Target, a DUF3572 domain-containing protein from Aureimonas ureilytica: MRDRKTRSGKDAETIGIEALSFLASDQDLMQRFLDVTGIEADEVRTLVSHQSFFVGVLDFISAHEPTLMTFCGFAALQPDEVSNARRKLDAGW

Starting binder, a 122-residue nanobody (VHH): QVQLQESGGGLVQAGGSLRLSCAASGSDIILLLSGWYRQAPGKEREFVATIAVFGRTNYADSVKGRFTISRDNAKNTVYLQMNSLKPEDTAVYYCAVQGLLFGGSISGAQYWGQGTQVTVSS

Predicted structure:
Amino acid sequence: MRDRKTRSGKDAETIGIEALSFLASDQDLMQRFLDVTGIEADEVRTLVSHQSFFVGVLDFISAHEPTLMTFCGFAALQPDEVSNARRKLDAGW
Amino acid sequence: QVQLQESGGGLVQAGGSLRLSCAASGSDIILLLSGWYRQAPGKEREFVATIAVFGRTNYADSVKGRFTISRDNAKNTVYLQMNSLKPEDTAVYYCAVQGLLFGGSISGAQYWGQGTQVTVSS
Repeated sequence: MRDRKTRSGKDAETIGIEALSFLASDQDLMQRFLDVTGIEADEVRTLVSHQSFFVGVLDFISAHEPTLMTFCGFAALQPDEVSNARRKLDAGW
Repeated sequence: QVQLQESGGGLVQAGGSLRLSCAASGSDIILLLSGWYRQAPGKEREFVATIAVFGRTNYADSVKGRFTISRDNAKNTVYLQMNSLKPEDTAVYYCAVQGLLFGGSISGAQYWGQGTQVTVSS
């Protein structure tokens, strides 16, 4: 029996960027992210140059399973691709 | 409110070079992911290259080693340097970006350019 799981093939940076785009598509979700992390809205301009910011984005999404599953649908990802991307971004590689 | 304008297309002989530009204008925007796609007559649009806000690049196998994507953050412009062009590279080239817009709140959107024709003669 062949493996039926469809994988996106997206690299970790793309997944992180799509996660931020997902947050930005929902103003309430984006505001909750900023509130939880203590980030001011205008700080985002600088933070998007840093991989550690995107680790925080993925952590926020993953902390709430319904949000994670909605993001996976949005980005056509499997949940393990999200956890793998988070690990790669955190490692700095 | 954001517009992407491609430029730099044209007619070139095989083996030649062209540099495409894609300038983003209109709103206060940061380009998170920028890319080039192309569509030849009778074919589906295909991925060519992307560059992330970090600078990480990805290329289609058919263009690796010949094409280079780059960006200029000060000008909100992304470039595609195309060397060693082949007739098979003939297509309309489209710029596409995923951006963050800054206004009263942060929002995200995807934008596409209108396309620029590249024709490579043998």

The site was mostly helical, with a hydrophobic surface formed by target I17, L20, M30, V44 and V48. The target's acidic D11 and E13 lay by the nanobody's CDR2 loop, and its basic R45 met CDR1 and CDR3. Numbering runs sequentially along each chain, without an antibody scheme. All structures and binding outcomes here were computed, and none was measured.

## Round 1: I30Y, A52I and I106M

The first round changed all three binder loops. I30 in CDR1 had rested against target R45 and V48, A52 in CDR2 had grazed target I17, and I106 in CDR3 had sat among target M30, A41 and V44. The predicted effect on binding: probable impairment. The starting design stayed.

Y30 kept the same partners and I52 reached target E13 and I17, while M106 lost target A41. Binder G108 gained a backbone hydrogen bond to target A24, and binder S105 lost its bond to target Q27. With gains and losses mixed, no single mutation could be blamed.

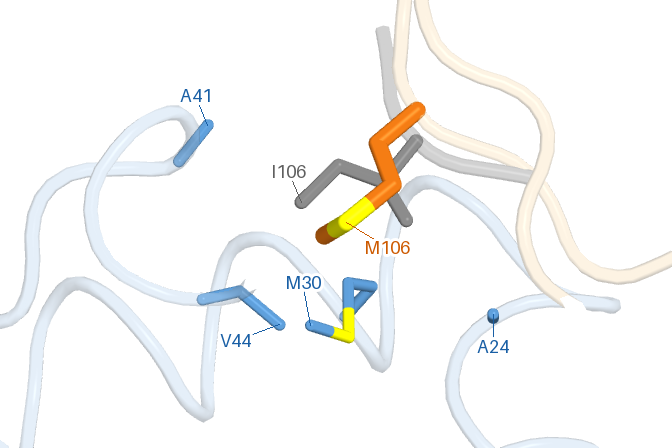
I106M near target A24, M30, A41 and V44, with the old side chain in gray, the new one in orange and target residues in blue. Only one of the repeated predictions is pictured each time, with dashes for its possible hydrogen bonds; the text goes by what most predictions agree on, which may be fewer bonds.

## Round 2: D28R

D28, in the binder's CDR1, had formed a salt bridge with target R45. Once arginine replaced it, the binder was predicted to bind far more loosely, and the mutation was dropped.

The variant had no reliable placement on the target. The likely cause was charge reversal, which would turn an attraction to target R45 into a repulsion.

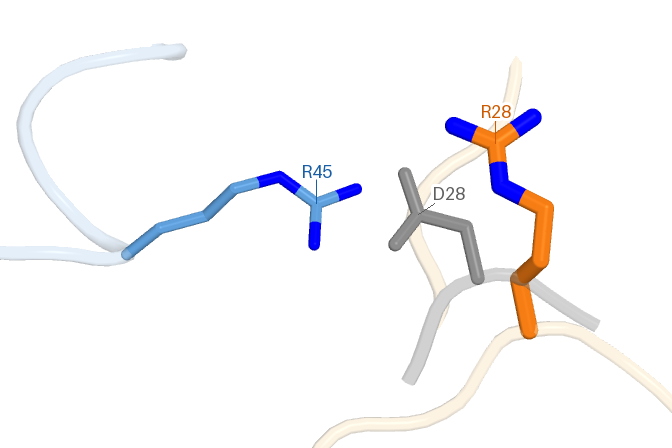
D28R beside target R45.

## Round 3: A52L

This time A52, whose methyl group had only brushed target I17, was changed alone, to leucine. The computed verdict was improved binding, and A52L became part of the best design so far.

L52 settled against target E13 and I17, probably filling space that alanine had left empty. Elsewhere, binder G108 gained the backbone hydrogen bond to target A24, and binder I30 eased away from target V48.

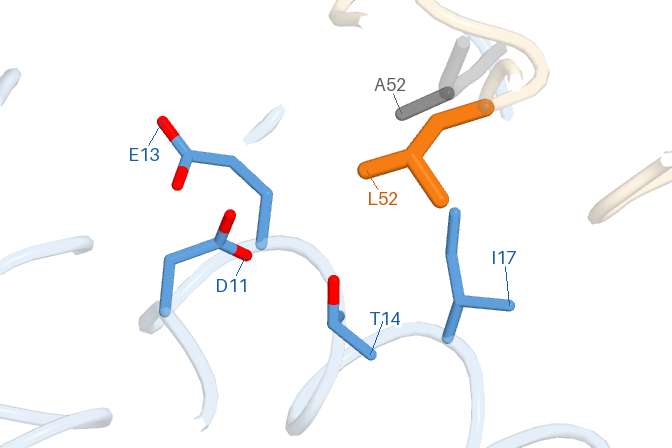
A52L with target D11, E13, T14 and I17.

## Round 4: L32W, L100I and S107M

Binder L32 in CDR1 had nestled among target I17, L20 and V48. In CDR3, L100 had leaned on target L20, and S107 had skimmed target A24. Together, the mutations yielded a much looser predicted binder and were discarded.

No dependable complex emerged. Tryptophan may have been too bulky for the space around L32, but this round could not separate that from the other changes.

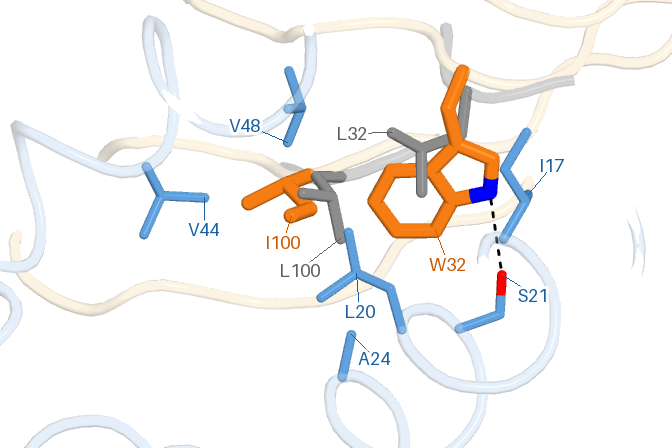
L32W and L100I with target I17, L20, S21, A24, V44 and V48.

## Round 5: D28T, L33S and L52F

Binder D28 had paired with target R45, L33 in CDR1 had lightly touched target T14 and I17, and L52 had pressed against target E13 and I17. The modelled effect of changing all three: probable impairment, and a large one. None was kept.

The binding geometry was too uncertain to read. Threonine removed the charge needed for the salt bridge, and phenylalanine may have crowded position 52, though neither was tested alone.

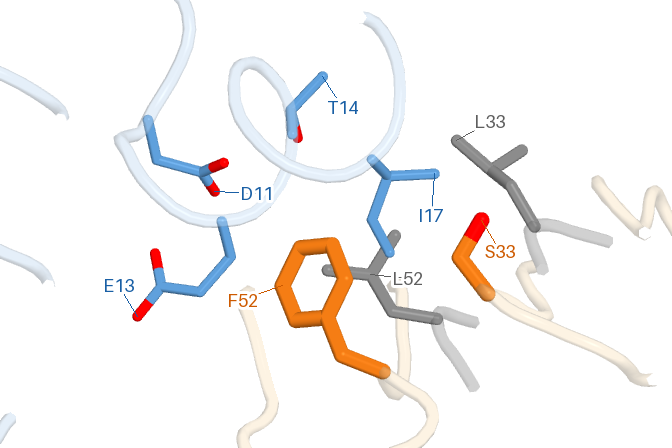
L52F and L33S with target D11, E13, T14 and I17.

## Round 6: L32Y, F102E and I106M

Binder L32 had contacted target I17, L20 and V48, F102 in CDR3 had lain against target R45, and I106 had met target M30, A41 and V44. With these mutations in place, the binder was expected to hold far more loosely, so the A52L design stood.

There was no trustworthy structure to inspect. Glutamate might in principle pair with target R45, but any such benefit apparently failed to offset altering three hydrophobic interface residues.

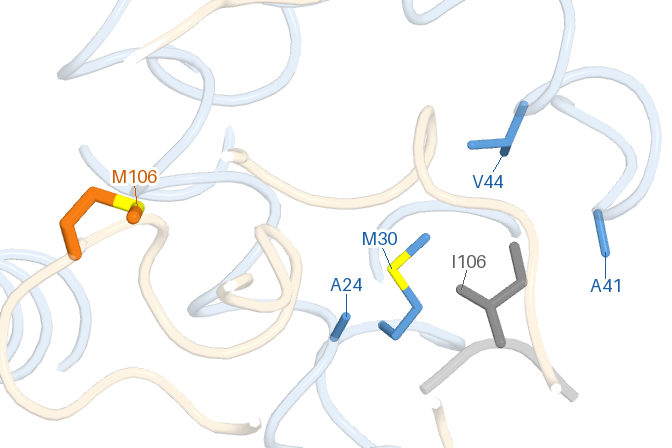
I106M with target A24, M30, A41 and V44, the variant superimposed on the earlier design's pose.

## Round 7: L100K

Lysine replaced binder L100, which had made a leucine-to-leucine contact with target L20. The predicted verdict was sharply reduced binding, and leucine stayed.

The variant could not be positioned with confidence. Lysine's charged tip is costly to remove from water, and this nonpolar patch probably offered nothing in return.

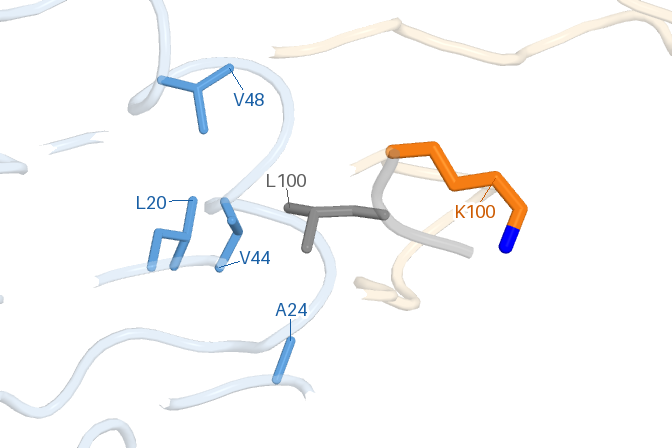
L100K with target L20, A24, V44 and V48.

## Round 8: L100V

The same leucine, next to target L20, was now shortened to valine. This yielded a looser binder in the prediction, though less drastically than lysine had, and it was set aside.

V100 still touched target L20, so the contacts alone did not explain the loss. Valine is shorter and branches nearer the backbone, so it may have fitted less snugly.

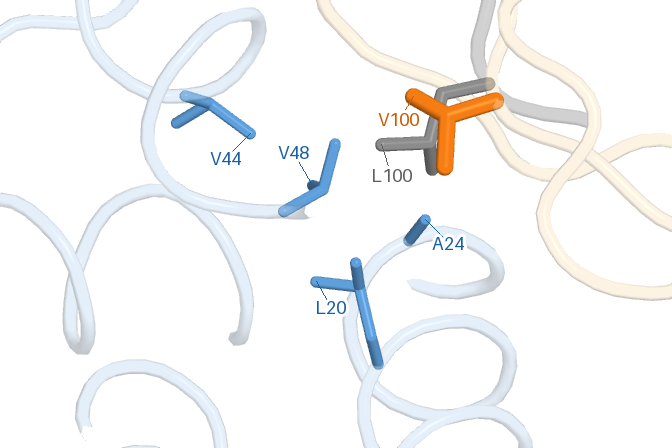
L100V with target L20, A24, V44 and V48.

## Round 9: R56S

R56, in the binder's CDR2, had lain against target D11 and formed salt bridges with both D11 and E13. The computed effect of serine here: probable improvement. R56S joined A52L in the best design so far.

S56 made a hydrogen bond to target E13. Trading salt bridges for that looks unfavorable, but exposed ion pairs often contribute little, and pinning down a long, flexible arginine has a cost. A compact polar residue may have met this acidic edge more cheaply.

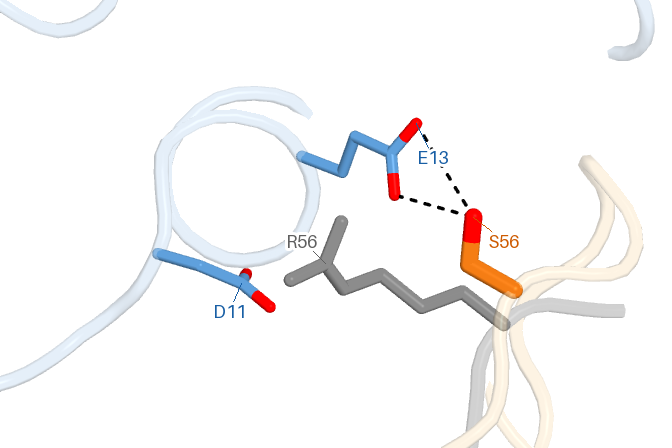
R56S with target D11 and E13.

## Round 10: F102W

Binder F102 had rested its ring on target V44 and R45. Once it became tryptophan, the binder was predicted to bind more loosely, and phenylalanine was retained.

W102 kept target R45 and reached A41 and D42, but lost V44. The larger ring seemed to have exchanged a good hydrophobic contact for a less suitable, partly acidic surface.

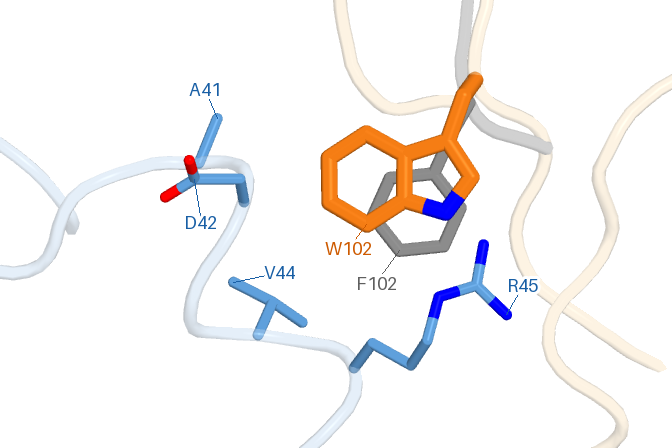
F102W with target A41, D42, V44 and R45.

## Round 11: V53I

Binder V53 in CDR2 had sat against target V48, and isoleucine lengthened it by one carbon. The modelled verdict was essentially unchanged binding, so the best design so far kept valine.

I53 made only glancing contact with target I17 and V48. The extra carbon apparently found nothing useful to fill.

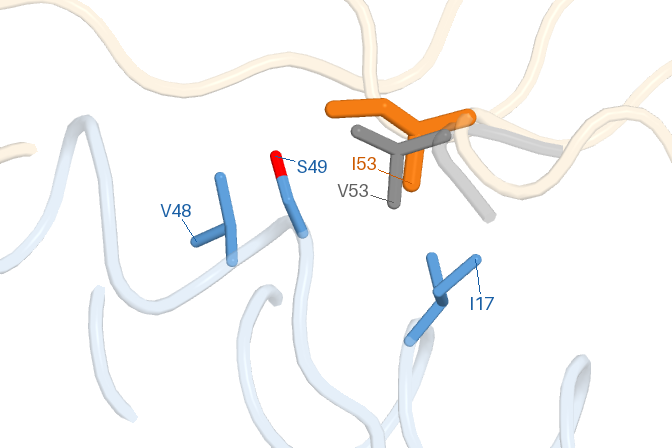
V53I with target I17, V48 and S49.

## Round 12: L32Y

Tyrosine returned to binder position 32, now alone, replacing the leucine among target I17, L20 and V48. It yielded a far looser predicted binder and was rejected.

No convincing bound arrangement was found. L32Y was thus enough for a large predicted loss without its companions from round 6, plausibly because a rigid, hydroxyl-tipped ring could not fit where leucine had.

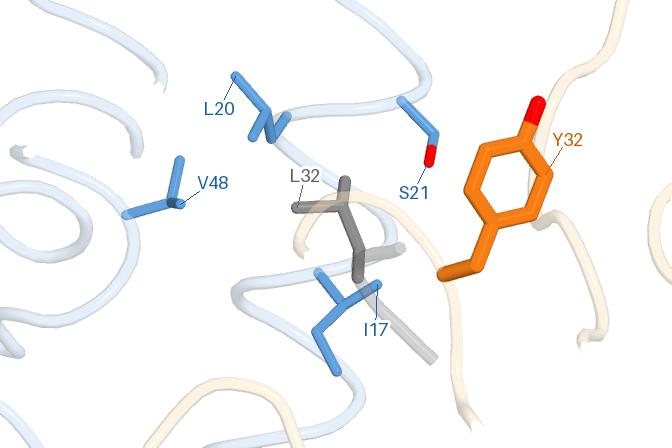
L32Y with target I17, L20, S21 and V48.

## Round 13: I30F

By now, binder I30 was only just touching target R45 and V48. The predicted effect of phenylalanine: probable impairment, by a wide margin. Isoleucine stayed.

F30 made fuller contact with both residues, but binder S56 lost its hydrogen bond to target E13. The ring may have shifted the nanobody at CDR2's expense. That would fit the setback with I30Y in round 1, although other mutations were present there.

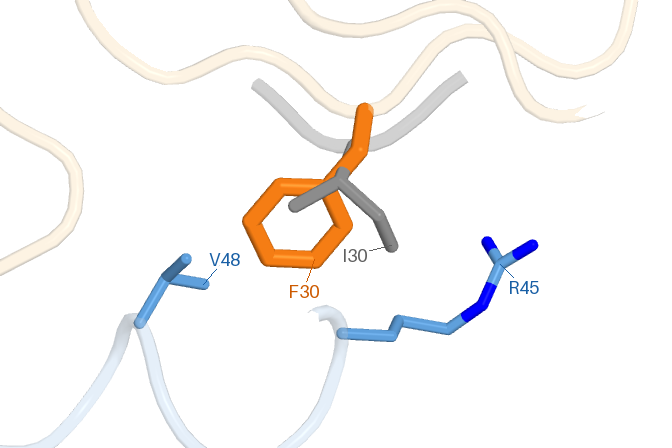
I30F with target R45 and V48.

## Round 14: D28S, L33P and S56E

Binder D28 had bridged to target R45, L33 had grazed target I17, and S56 had hydrogen-bonded to target E13. With all three replaced, the binder was computed to bind much more loosely, and nothing was carried forward.

Its position on the target was unresolved, and each mutation was a suspect. Serine removed a favorable charge, proline could have distorted CDR1, and glutamate put a negative charge where the loop had faced the target's acidic edge.

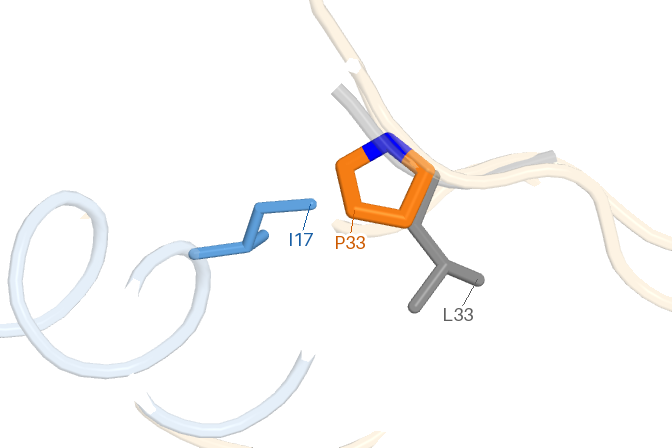
L33P with target I17, the variant superimposed on the earlier design's pose.

## Round 15: S56H

Histidine replaced binder S56, the hydrogen-bond partner of target E13. The predicted verdict was about the same binding, and serine remained.

H56 hydrogen-bonded to target D11 and lay against both D11 and E13. The position seemed to accept different polar, largely uncharged side chains, with no evident reward for the added contact.

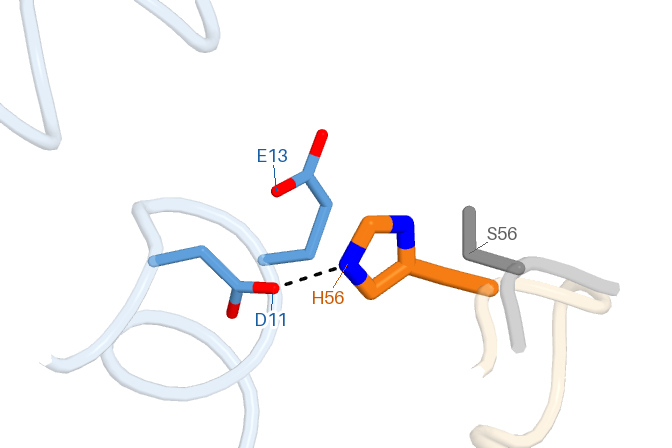
S56H with target D11 and E13.

## Round 16: V53I, F54S and G108A

In CDR2, binder V53 had touched target V48, while binder F54 had spread across target E13, I17, S49, Q51 and the target's own F54. In CDR3, G108 had shared a backbone hydrogen bond with target A24. The combination yielded a tighter predicted binder and became the best design so far.

I53 stayed on target V48, and S54 gave up the ring's contacts for a hydrogen bond to target E13. A108 kept the backbone bond while tucking against target S21, A24 and S25. Since V53I alone had been neutral, the new polar contact or the added methyl group was the likelier source of the gain, but neither was isolated.

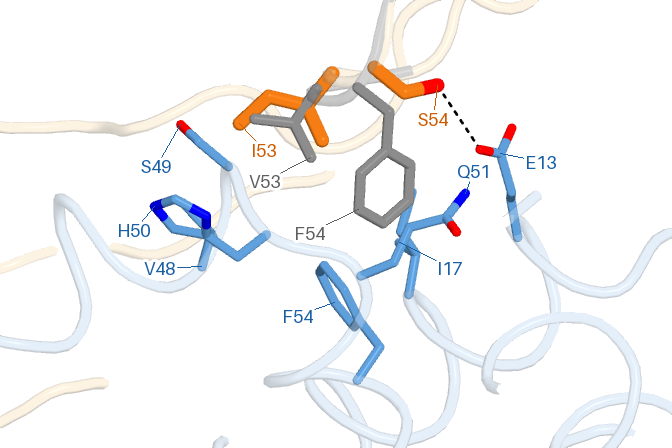
Binder F54S and V53I with target E13, I17, V48, S49, H50, Q51 and F54.

## Round 17: L32S

In the updated design, binder L32 had rested on target I17 and V48. The computed effect of shrinking it to serine: probable impairment, and a severe one. Leucine was kept.

S32 scarcely reached target I17. Binder A108 also lost its backbone bond to target A24 and its packing against A24 and S25. This suggested that L32 both covered hydrophobic surface and helped seat CDR3.

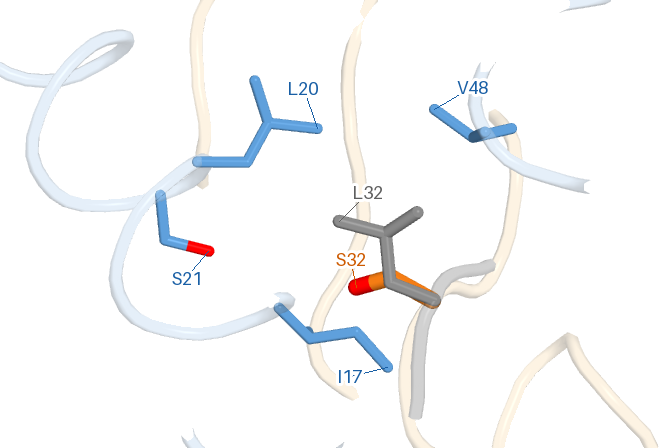
L32S with target I17, L20, S21 and V48.

## Round 18: F102R

Binder F102 had lain across target V44 and R45. Once arginine took its place, the binder was expected to bind more loosely, and the mutation was not adopted.

R102 lost the ring's packing and brought a positive charge close to target R45. Both changes probably contributed.

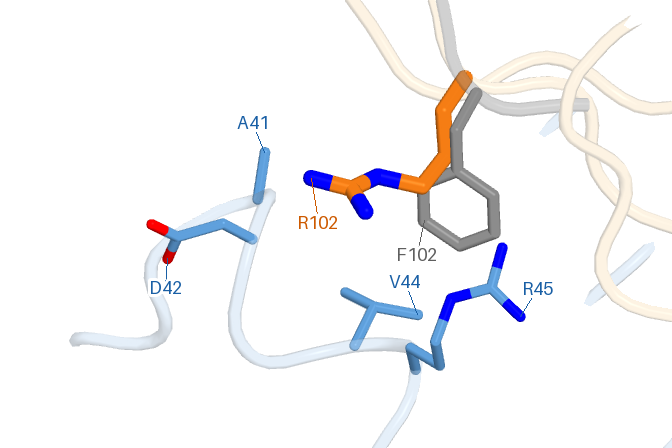
F102R with target A41, D42, V44 and R45.

## The final design

The best design overall came from round 16 and carried A52L, V53I, F54S, R56S and G108A. It was predicted to bind far better than the starting nanobody, with a confidently modelled interface.

Final sequence: QVQLQESGGGLVQAGGSLRLSCAASGSDIILLLSGWYRQAPGKEREFVATILISGSTNYADSVKGRFTISRDNAKNTVYLQMNSLKPEDTAVYYCAVQGLLFGGSISAAQYWGQGTQVTVSS

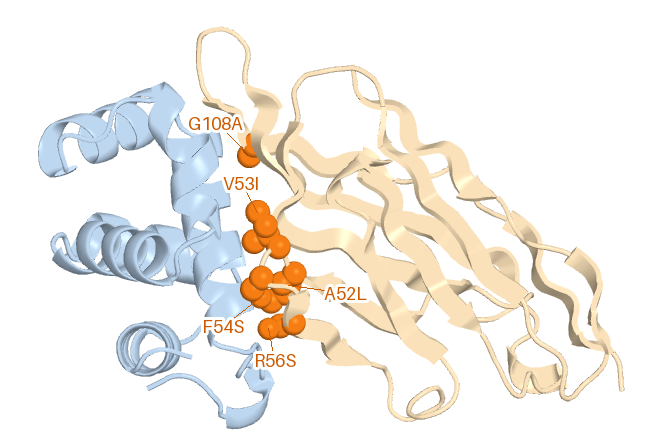
The whole final complex, with the target in pale blue, the binder in pale orange and side chains that differ from the start as orange spheres.

## What this target wants

The predictions favored medium-sized aliphatic side chains over the target's hydrophobic surface: binder L32 on target I17 and V48, L52 on target E13 and I17, and L100 on target L20. Fit appeared to matter, since tyrosine and serine both fared badly at binder position 32, and even valine fell short at 100. Position 53 accepted valine or isoleucine. Binder I106 remained on target M30, A41 and V44, though it was never varied alone.

Around target R45, the predictions favored an acidic residue at binder position 28, isoleucine at 30 and phenylalanine at 102. At the target's acidic edge, they preferred serine or histidine to arginine at binder position 56. Serine at 54, bonded to target E13, and alanine at 108, close against target A24, were favored as part of a combination.

The changes to avoid, by these predictions, were positive charge near target R45, lysine against target L20, aromatic rings at binder positions 30 and 32, and a larger ring at 102. A side chain's size and polarity were better guides to predicted binding than how much of the target it touched.